# Tuning a nanobody against a RelE/ParE family toxin

The starting design is a 118-residue nanobody whose CDR3 rests against a helix and a neighboring loop of its target, a type II toxin-antitoxin RelE/ParE family toxin from Alphaproteobacteria. CDR1 and CDR2 lie along the toxin's C-terminal tail. All structures and binding effects here are computed, not measured in a laboratory.

Target: MALPLVSSFSYYGESDAGAIKSDVKNTYDAGTSRLKARTLSRLKILAGLPRSQWHEGYFKKLSGACEGLWEIRFEADNVQQRPLGFHISDSEFVILYWAREKGDKFVPKKACEIALRRKAQVLNNGNLKHALWLALE

Starting nanobody: QVQLVETGGGLVQAGGSLRLSCATSGFTFSINFMGWYRQAPGKERELVASITSRGRARYADSVKGRFTISRDNAKNTISLEMNSLKPDDTAVYYCNIIEDFFGRAKNWGQGTQVTVSS

The predicted pose of the binder on its target:
């Protein structure tokens, strides 16, 4: 039996005055058109592959202080982009925090602490995650 | 000016059905991804169904299997067929253009009230 595909992505966000407040959205919005295009392309590739075929250049399970998290990996805007997240189910991946990597370290250095706290919050309160609507023509 | 006019809401008993319609103007309908959103009292507006320019539909888990989105590019309309309605489906329903993969939208219409009684 083939492993199930990740069929959906979600992102961390808090409600604020009837809007979703999310640094994941803010990072995307602040990026160039190239960052936005590469984000979409990477998520579409990951959604099209069984997890057993996710290449470590694209997607990596973290360990140590970051245990319980995965990173999505791509370069955009001359920066190694490292959205951090976890699988809330076999078919859904939740992006918790948008980190960068410099010199084999996350920027900010507390990125994993932030993402792990958000993981716990999302598991306790489903209103803290929101669907990404990938346009698959 | 983008215009979005929702119709078809009403009061229905649980287990019932409704069909919503959205008339659009002021933009190039055929190339845009469209969606139905809903907002229940005290909650955030949420995207519940989307349809691509080529007609591929996607649904929120809470409505999957019960709701069907469709589009008519000749009439510049989208529709939402809602079956097996539950009290939790009570909300104001809005149609809109989906601007990005975060499901963001602009230019809201008045919406149409759907009330599902137990």
């Amino acid at each position: 039996m083939a492993l199930p595909l990740v069929s959906s992505f979600s992102y961390y966000g808090e409600s604020d005055a009837g809007a979703i407040k999310s640094d994941v959205k803010n990072t995307y919005d602040a990026g160039t058109s190239r960052l936005k295009a590469r984000t979409l392309s990477r998520l579409k590739i990951l959604a099209g592959l069984p997890r057993s075929q996710w290449h470590e250049g694209y997607f990596k399970k973290l360990s140590g202080a970051c245990e319980g998290l995965w990173e999505i990996r791509f370069e955009a805007d001359n920066v190694q982009q490292r959205p951090l997240g976890f699988h809330i189910s076999d078919s859904e991946f939740v992006i918790l925090y948008w980190a960068r990597e410099k010199g084999d370290k996350f920027v900010p250095k507390k990125a994993c602490e932030i993402a792990l706290r958000r993981k716990a919050q999302v598991l306790n309160n489903g209103n803290l995650k929101h669907a990404l609507w990938l346009a698959l023509e | 000016q983008v215009q979005l006019v929702e119709t078809g809401g009403g009061l229905v008993q649980a287990g019932g059905s409704l069909r919503l319609s959205c008339a659009t103007s002021g933009f190039t309908f055929s190339i845009n991804f469209m969606g139905w959103y809903r907002q229940a009292p005290g909650k955030e507006r949420e995207l519940v169904a989307s349809i691509t320019s080529r007609g591929r539909a996607r649904y929120a888990d809470s409505v999957k299997g019960r709701f069907t989105i469709s589009r008519d590019n000749a009439k510049n309309t989208i529709s939402l067929e809602m079956n097996s309605l539950k009290p939790d489906d009570t909300a104001v329903y809005y149609c809109n253009i989906i601007e990005d993969f975060f499901g963001r939208a602009k230019n809201w219409g008045q919406g149409t009230q759907v009330t599902v009684s137990s």

The nanobody's Phe101 and Phe102 both touch toxin Tyr28 and Leu132, while its Thr52 and Ser53 hydrogen-bond to toxin Glu137. Numbering is sequential along each chain, not by an antibody scheme. Every substitution is in the nanobody, and each mutant is built on and compared with the running best.

## 1. What does histidine do at position 104?

Arg104His reduces predicted binding. This CDR3 arginine forms a salt bridge with toxin Asp29, despite lying against the like-charged Lys25. The mutant has no reliable pose, but shorter, mostly neutral histidine probably cannot replace that bridge.

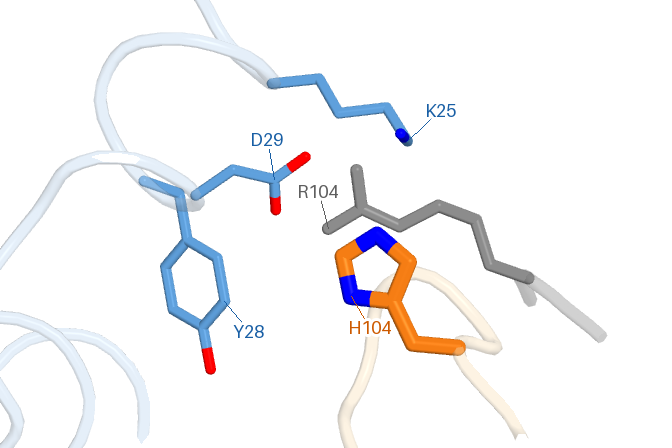
Arg104His beside toxin Lys25, Tyr28 and Asp29, with the old side chain gray, the new one orange and toxin residues blue. The close-ups each come from a single predicted structure, whose polar contacts are dashed; some don't hold up in repeat predictions, and the text doesn't count them.

## 2. How does glutamine at 104 fare alongside two aromatics?

With Arg56Tyr, Tyr59Phe and Arg104Gln, the mutant scores below the running best and cannot be placed with confidence. The original CDR2 residues at 56 and 59 only graze the toxin's tail. Losing the charge that pairs with toxin Asp29 is again a plausible cause, though not isolated here.

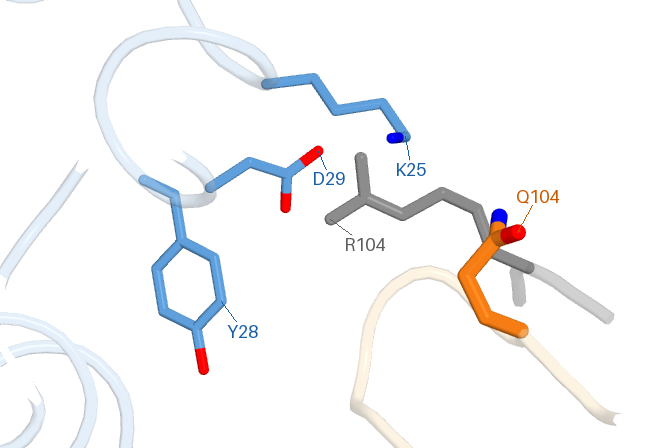
Arg104Gln near toxin Lys25, Tyr28 and Asp29.

## 3. What follows from changing three residues along the tail?

Arg54Ala, Tyr59Asp and Gly103Leu together lower predicted binding. Alanine removes the long CDR2 side chain resting on toxin Glu137, while leucine adds bulk in CDR3 near toxin Trp133. With the pose uncertain, no single substitution can be blamed.

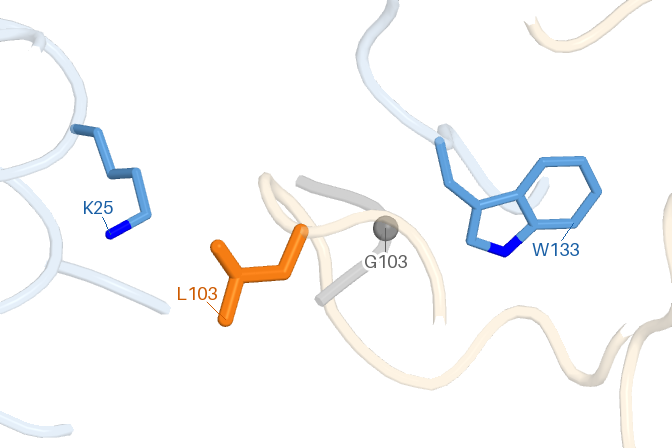
Gly103Leu near toxin Lys25 and Trp133.

## 4. Does a hydroxyl at position 33 matter?

Phe33Tyr leaves predicted binding essentially unchanged. The CDR1 ring still packs against toxin Ala135 and Glu137 and now hydrogen-bonds to the latter. That bond may only repay the cost of taking polar groups away from water.

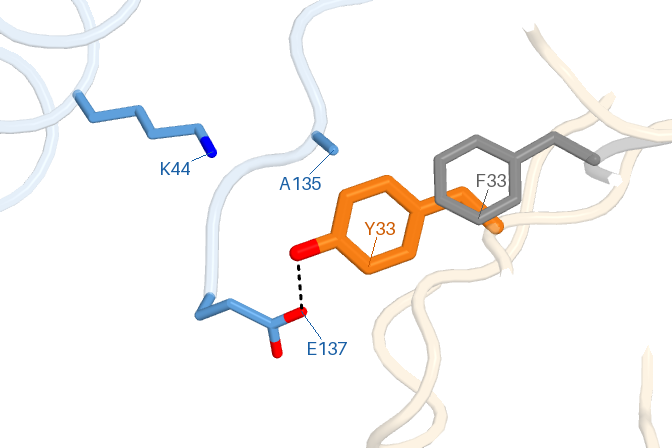
Phe33Tyr with toxin Lys44, Ala135 and Glu137.

## 5. How does methionine suit position 102?

The Phe102Met mutant is predicted to bind more weakly, with no dependable pose. Phenylalanine sits among toxin Tyr11, Lys25, Tyr28 and Leu132, and a flexible chain may cover this partly aromatic patch less well than a flat ring.

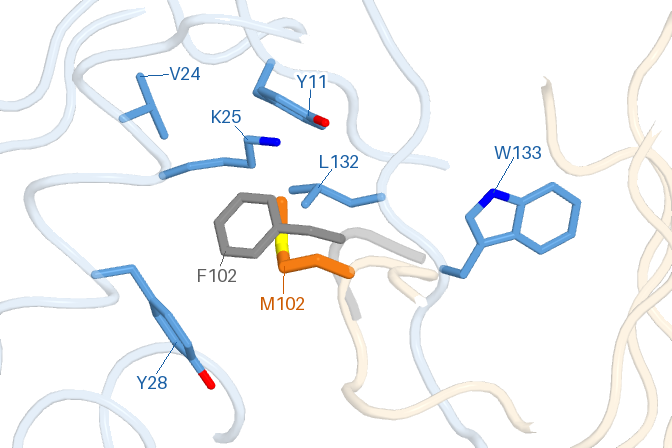
Phe102Met laid onto the earlier pose, with toxin Tyr11, Lys25, Tyr28 and Leu132.

## 6. How does methionine suit position 101?

Phe101Met improves predicted binding. Methionine keeps the contacts with toxin Tyr28 and Leu132 and the backbone hydrogen bond to Trp133, and also reaches Leu40 and Leu134. Its flexibility probably helps it settle among these leucines. This mutant becomes the running best.

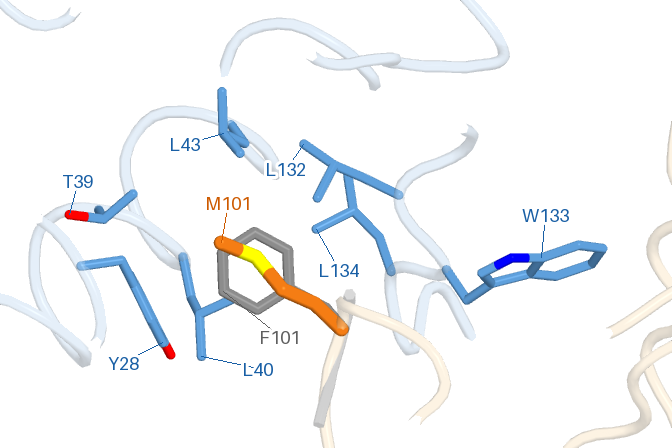
Phe101Met among toxin Tyr28, Leu40, Leu132, Trp133 and Leu134.

## 7. What does valine at 102 do with two CDR2 substitutions?

Ser53Asn, Arg54Tyr and Phe102Val sharply reduce predicted binding and leave the pose unresolved. The first two replace residues touching toxin Glu137, and the third removes the ring beside toxin Tyr11 and Tyr28. Either region could be responsible.

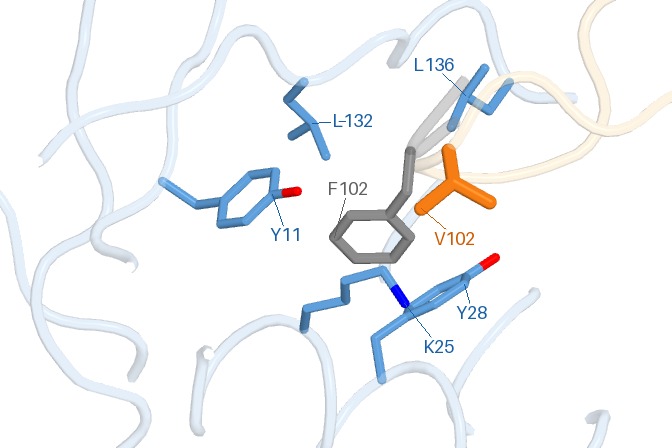
Phe102Val near toxin Tyr11, Lys25, Tyr28 and Leu132.

## 8. What happens with leucine at position 33?

Phe33Leu scores far above the running best and is carried forward. Leucine keeps the contact with toxin Ala135 but no longer touches Glu137. Elsewhere, the nanobody's Thr52 gains contact with Ala135, and framework residues Lys43 and Glu44 meet toxin Ala17. A smaller side chain may let the binder seat differently, though the contacts do not fully explain so large a gain.

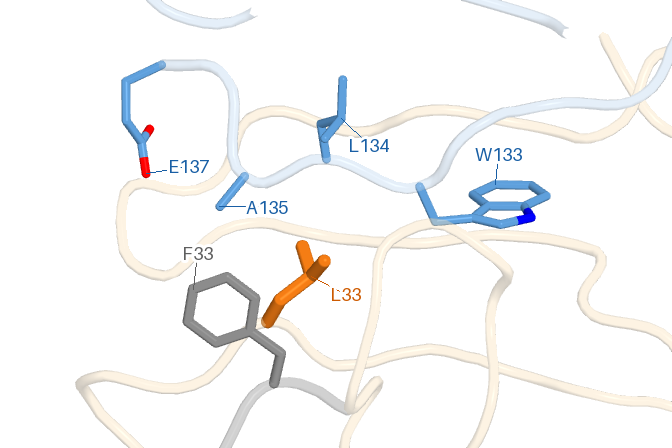
Phe33Leu beside toxin Trp133, Leu134, Ala135 and Glu137.

## 9. Does a positive charge at position 32 matter?

With Asn32Lys, predicted binding stays about the same. Neither side chain makes a lasting contact with the toxin from this CDR1 position, and asparagine is retained.

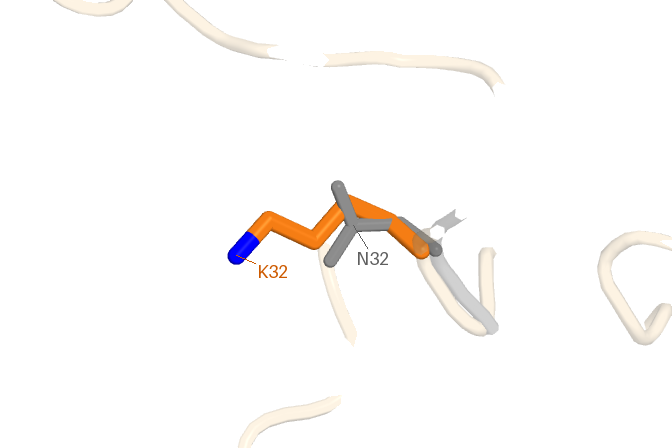
Asn32Lys, with no toxin residue close enough to draw.

## 10. What comes of adding one ring and removing another?

The combination of Thr52Phe, Arg54Ala and Phe102Gly is predicted to bind much more weakly. It gives up two side chains that touch toxin Glu137 and strips position 102 to bare backbone. No convincing pose emerges, so the new ring at 52 cannot be judged separately.

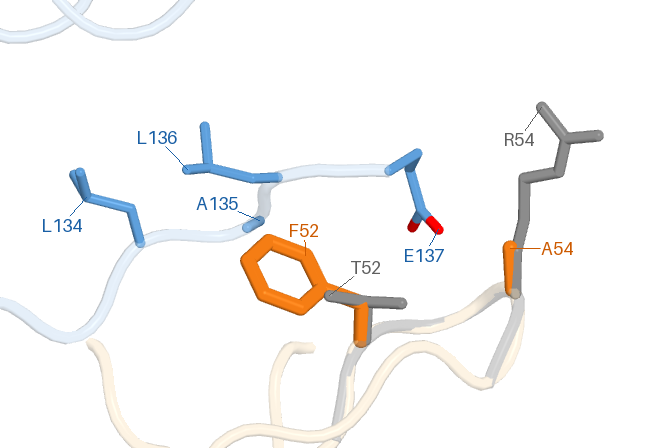
Thr52Phe and Arg54Ala laid onto the earlier pose, beside toxin Leu134 through Glu137.

## 11. What does extra bulk around toxin Trp133 do?

Ser50Met, Phe102Met and Gly103Trp put the mutant far below the running best, without a trustworthy pose. Larger residues at 50 and 103 could crowd toxin Trp133, but Phe102Met already lowered predicted binding by itself.

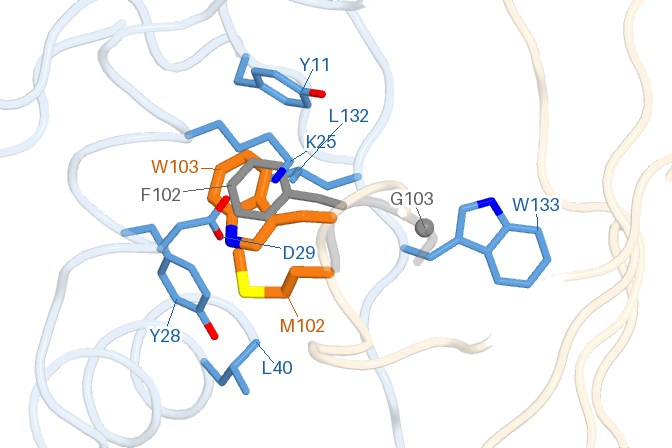
Phe102Met and Gly103Trp near toxin Tyr11, Tyr28, Leu132 and Trp133.

## 12. What if the charge at position 54 is reversed?

Arg54Asp greatly reduces predicted binding. Arginine lay against toxin Glu137, with a hydrogen bond from its backbone, whereas aspartate brings a negative charge close to that acid. The nanobody's Thr52 also loses its hold on Glu137, consistent with repulsion pushing the tail's end away.

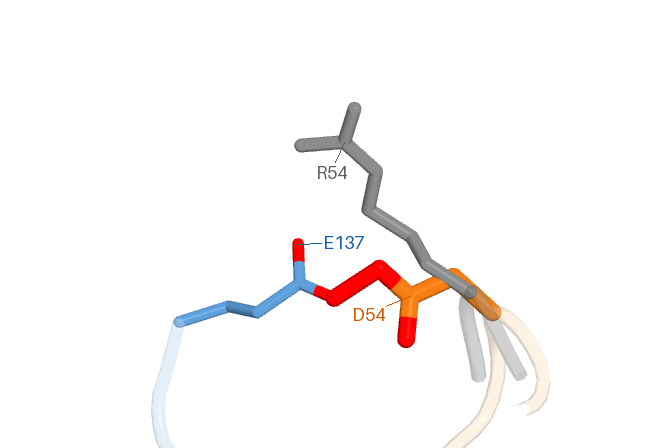
Arg54Asp beside toxin Glu137.

## 13. How do larger side chains at 52 and 102 fare?

With Thr52Phe, Tyr59Asp and Phe102Trp, the nanobody is predicted to bind more tightly. Phe52 trades a hydrogen bond to toxin Glu137 for packing across Ala135, Leu136 and Glu137. Trp102 keeps the old ring's partners and adds toxin Val24, while Asp59, like the tyrosine, only brushes Trp133. Broader nonpolar contact is the likely benefit, though no substitution is tested alone. All three enter the running best.

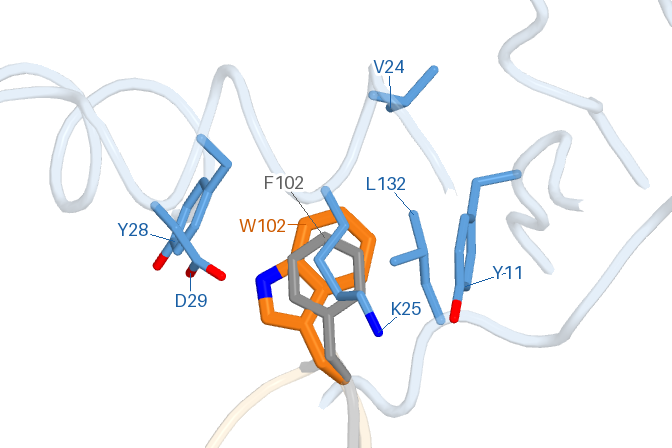
Phe102Trp among toxin Tyr11, Val24, Lys25, Tyr28 and Leu132.

## 14. What do two acids and a histidine change?

After Arg54Glu, Arg58Asp and Trp102His, predicted binding falls steeply and the pose is uncertain. In the running best, Arg54 and Arg58 form salt bridges with toxin Glu137 and Glu92, respectively, so acids there would probably be repelled. Histidine also offers a smaller, more polar ring than tryptophan.

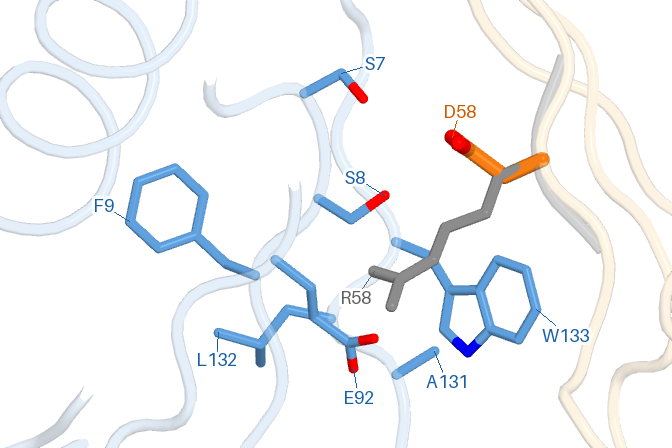
Arg58Asp laid onto the earlier pose, near toxin Ser8, Phe9, Glu92 and Trp133.

## 15. What if three starting residues return?

Phe52Thr, Met101Phe and Trp102Phe score far below the running best. Thr52 regains its hydrogen bond to toxin Glu137 but loses Leu136, and Phe102 no longer reaches toxin Val24. Phe101 actually touches more toxin residues than methionine did, a reminder that more contacts need not mean a better fit.

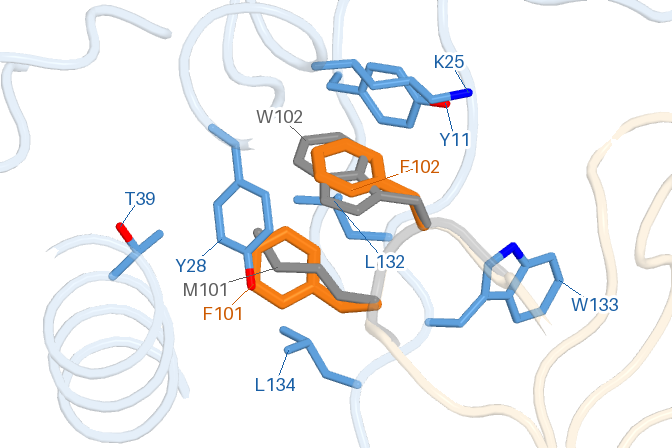
Met101Phe and Trp102Phe near toxin Tyr11, Tyr28, Thr39, Leu132 and Leu134.

## 16. How does CDR2 respond to three longer side chains?

Ser50Asn, Ser53Leu and Asp59Glu cause a large drop in predicted binding. Positions 50 and 59 keep their contacts with toxin Trp133, but Leu53 can bond to Glu137 only through its backbone. The nanobody's Leu33 and Arg56 also lose packing against the tail. A poorer fit there is plausible, but the contacts do not single out a cause.

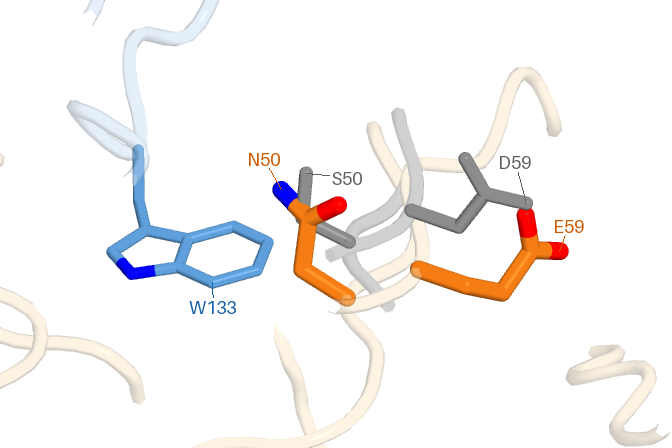
Ser50Asn and Asp59Glu beside toxin Trp133.

## 17. What does valine alone do at position 102?

Trp102Val is predicted to bind far more weakly. No firm pose is available, but valine is probably too short to span the patch formed by toxin Tyr11, Val24, Lys25, Tyr28 and Leu132. This single substitution shows how much the modelled interface depends on the position.

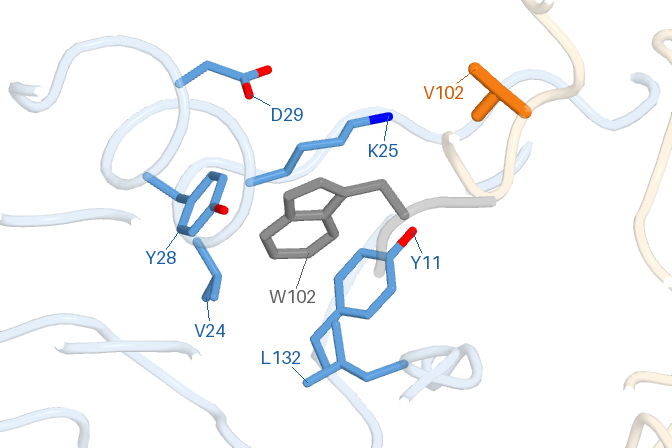
Trp102Val laid onto the earlier pose, with toxin Tyr11, Val24, Lys25, Tyr28 and Leu132.

## 18. What happens when two CDR2 arginines become neutral?

With Ser53His, Arg56Tyr and Arg58Val, predicted binding is reduced. Tyr56 gains a hydrogen bond to the backbone of toxin Ser7, but His53 loses serine's bond to Glu137. Val58 touches only toxin Trp133, giving up arginine's salt bridge with Glu92 and hydrogen bonds to Phe9, Ser10 and Leu132. These losses probably outweigh the gain.

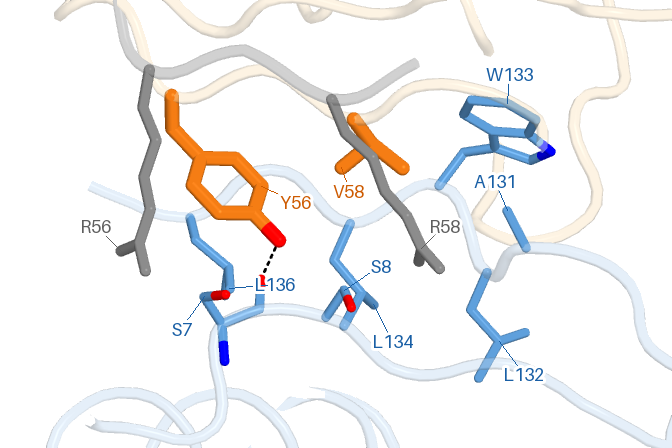
Arg58Val and Arg56Tyr near toxin Ser7, Ser8, Trp133 and Leu136.

## What does this toxin want from a binder?

The best design overall is mutant 13, carrying Phe33Leu, Thr52Phe, Tyr59Asp, Phe101Met and Phe102Trp. It has a confidently modelled interface and is predicted to bind far more tightly than the start.

Final nanobody: QVQLVETGGGLVQAGGSLRLSCATSGFTFSINLMGWYRQAPGKERELVASIFSRGRARDADSVKGRFTISRDNAKNTISLEMNSLKPDDTAVYYCNIIEDMWGRAKNWGQGTQVTVSS

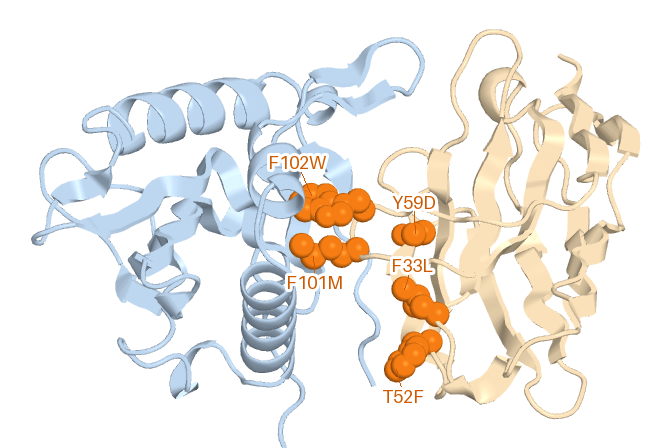
The final complex, with the toxin pale blue, the nanobody pale orange and side chains that differ from the start as orange spheres.

The predictions favor a hydrophobic pair in CDR3: flexible methionine at 101 among the toxin's leucines, and a large aromatic at 102 against toxin Tyr11 and Tyr28. Along the toxin's tail, they favor leucine over an aromatic at 33, with phenylalanine at 52 supported only in combination.

Around this core, they favor arginines at 54, 58 and 104, facing toxin Glu137, Glu92 and Asp29, respectively. Small serines at 50 and 53 also look worth keeping, although the evidence for 50, 53 and 58 comes from combined substitutions. The clearest things to avoid are an acid at 54, a small or nonaromatic side chain at 102, and losing the positive charge at 104.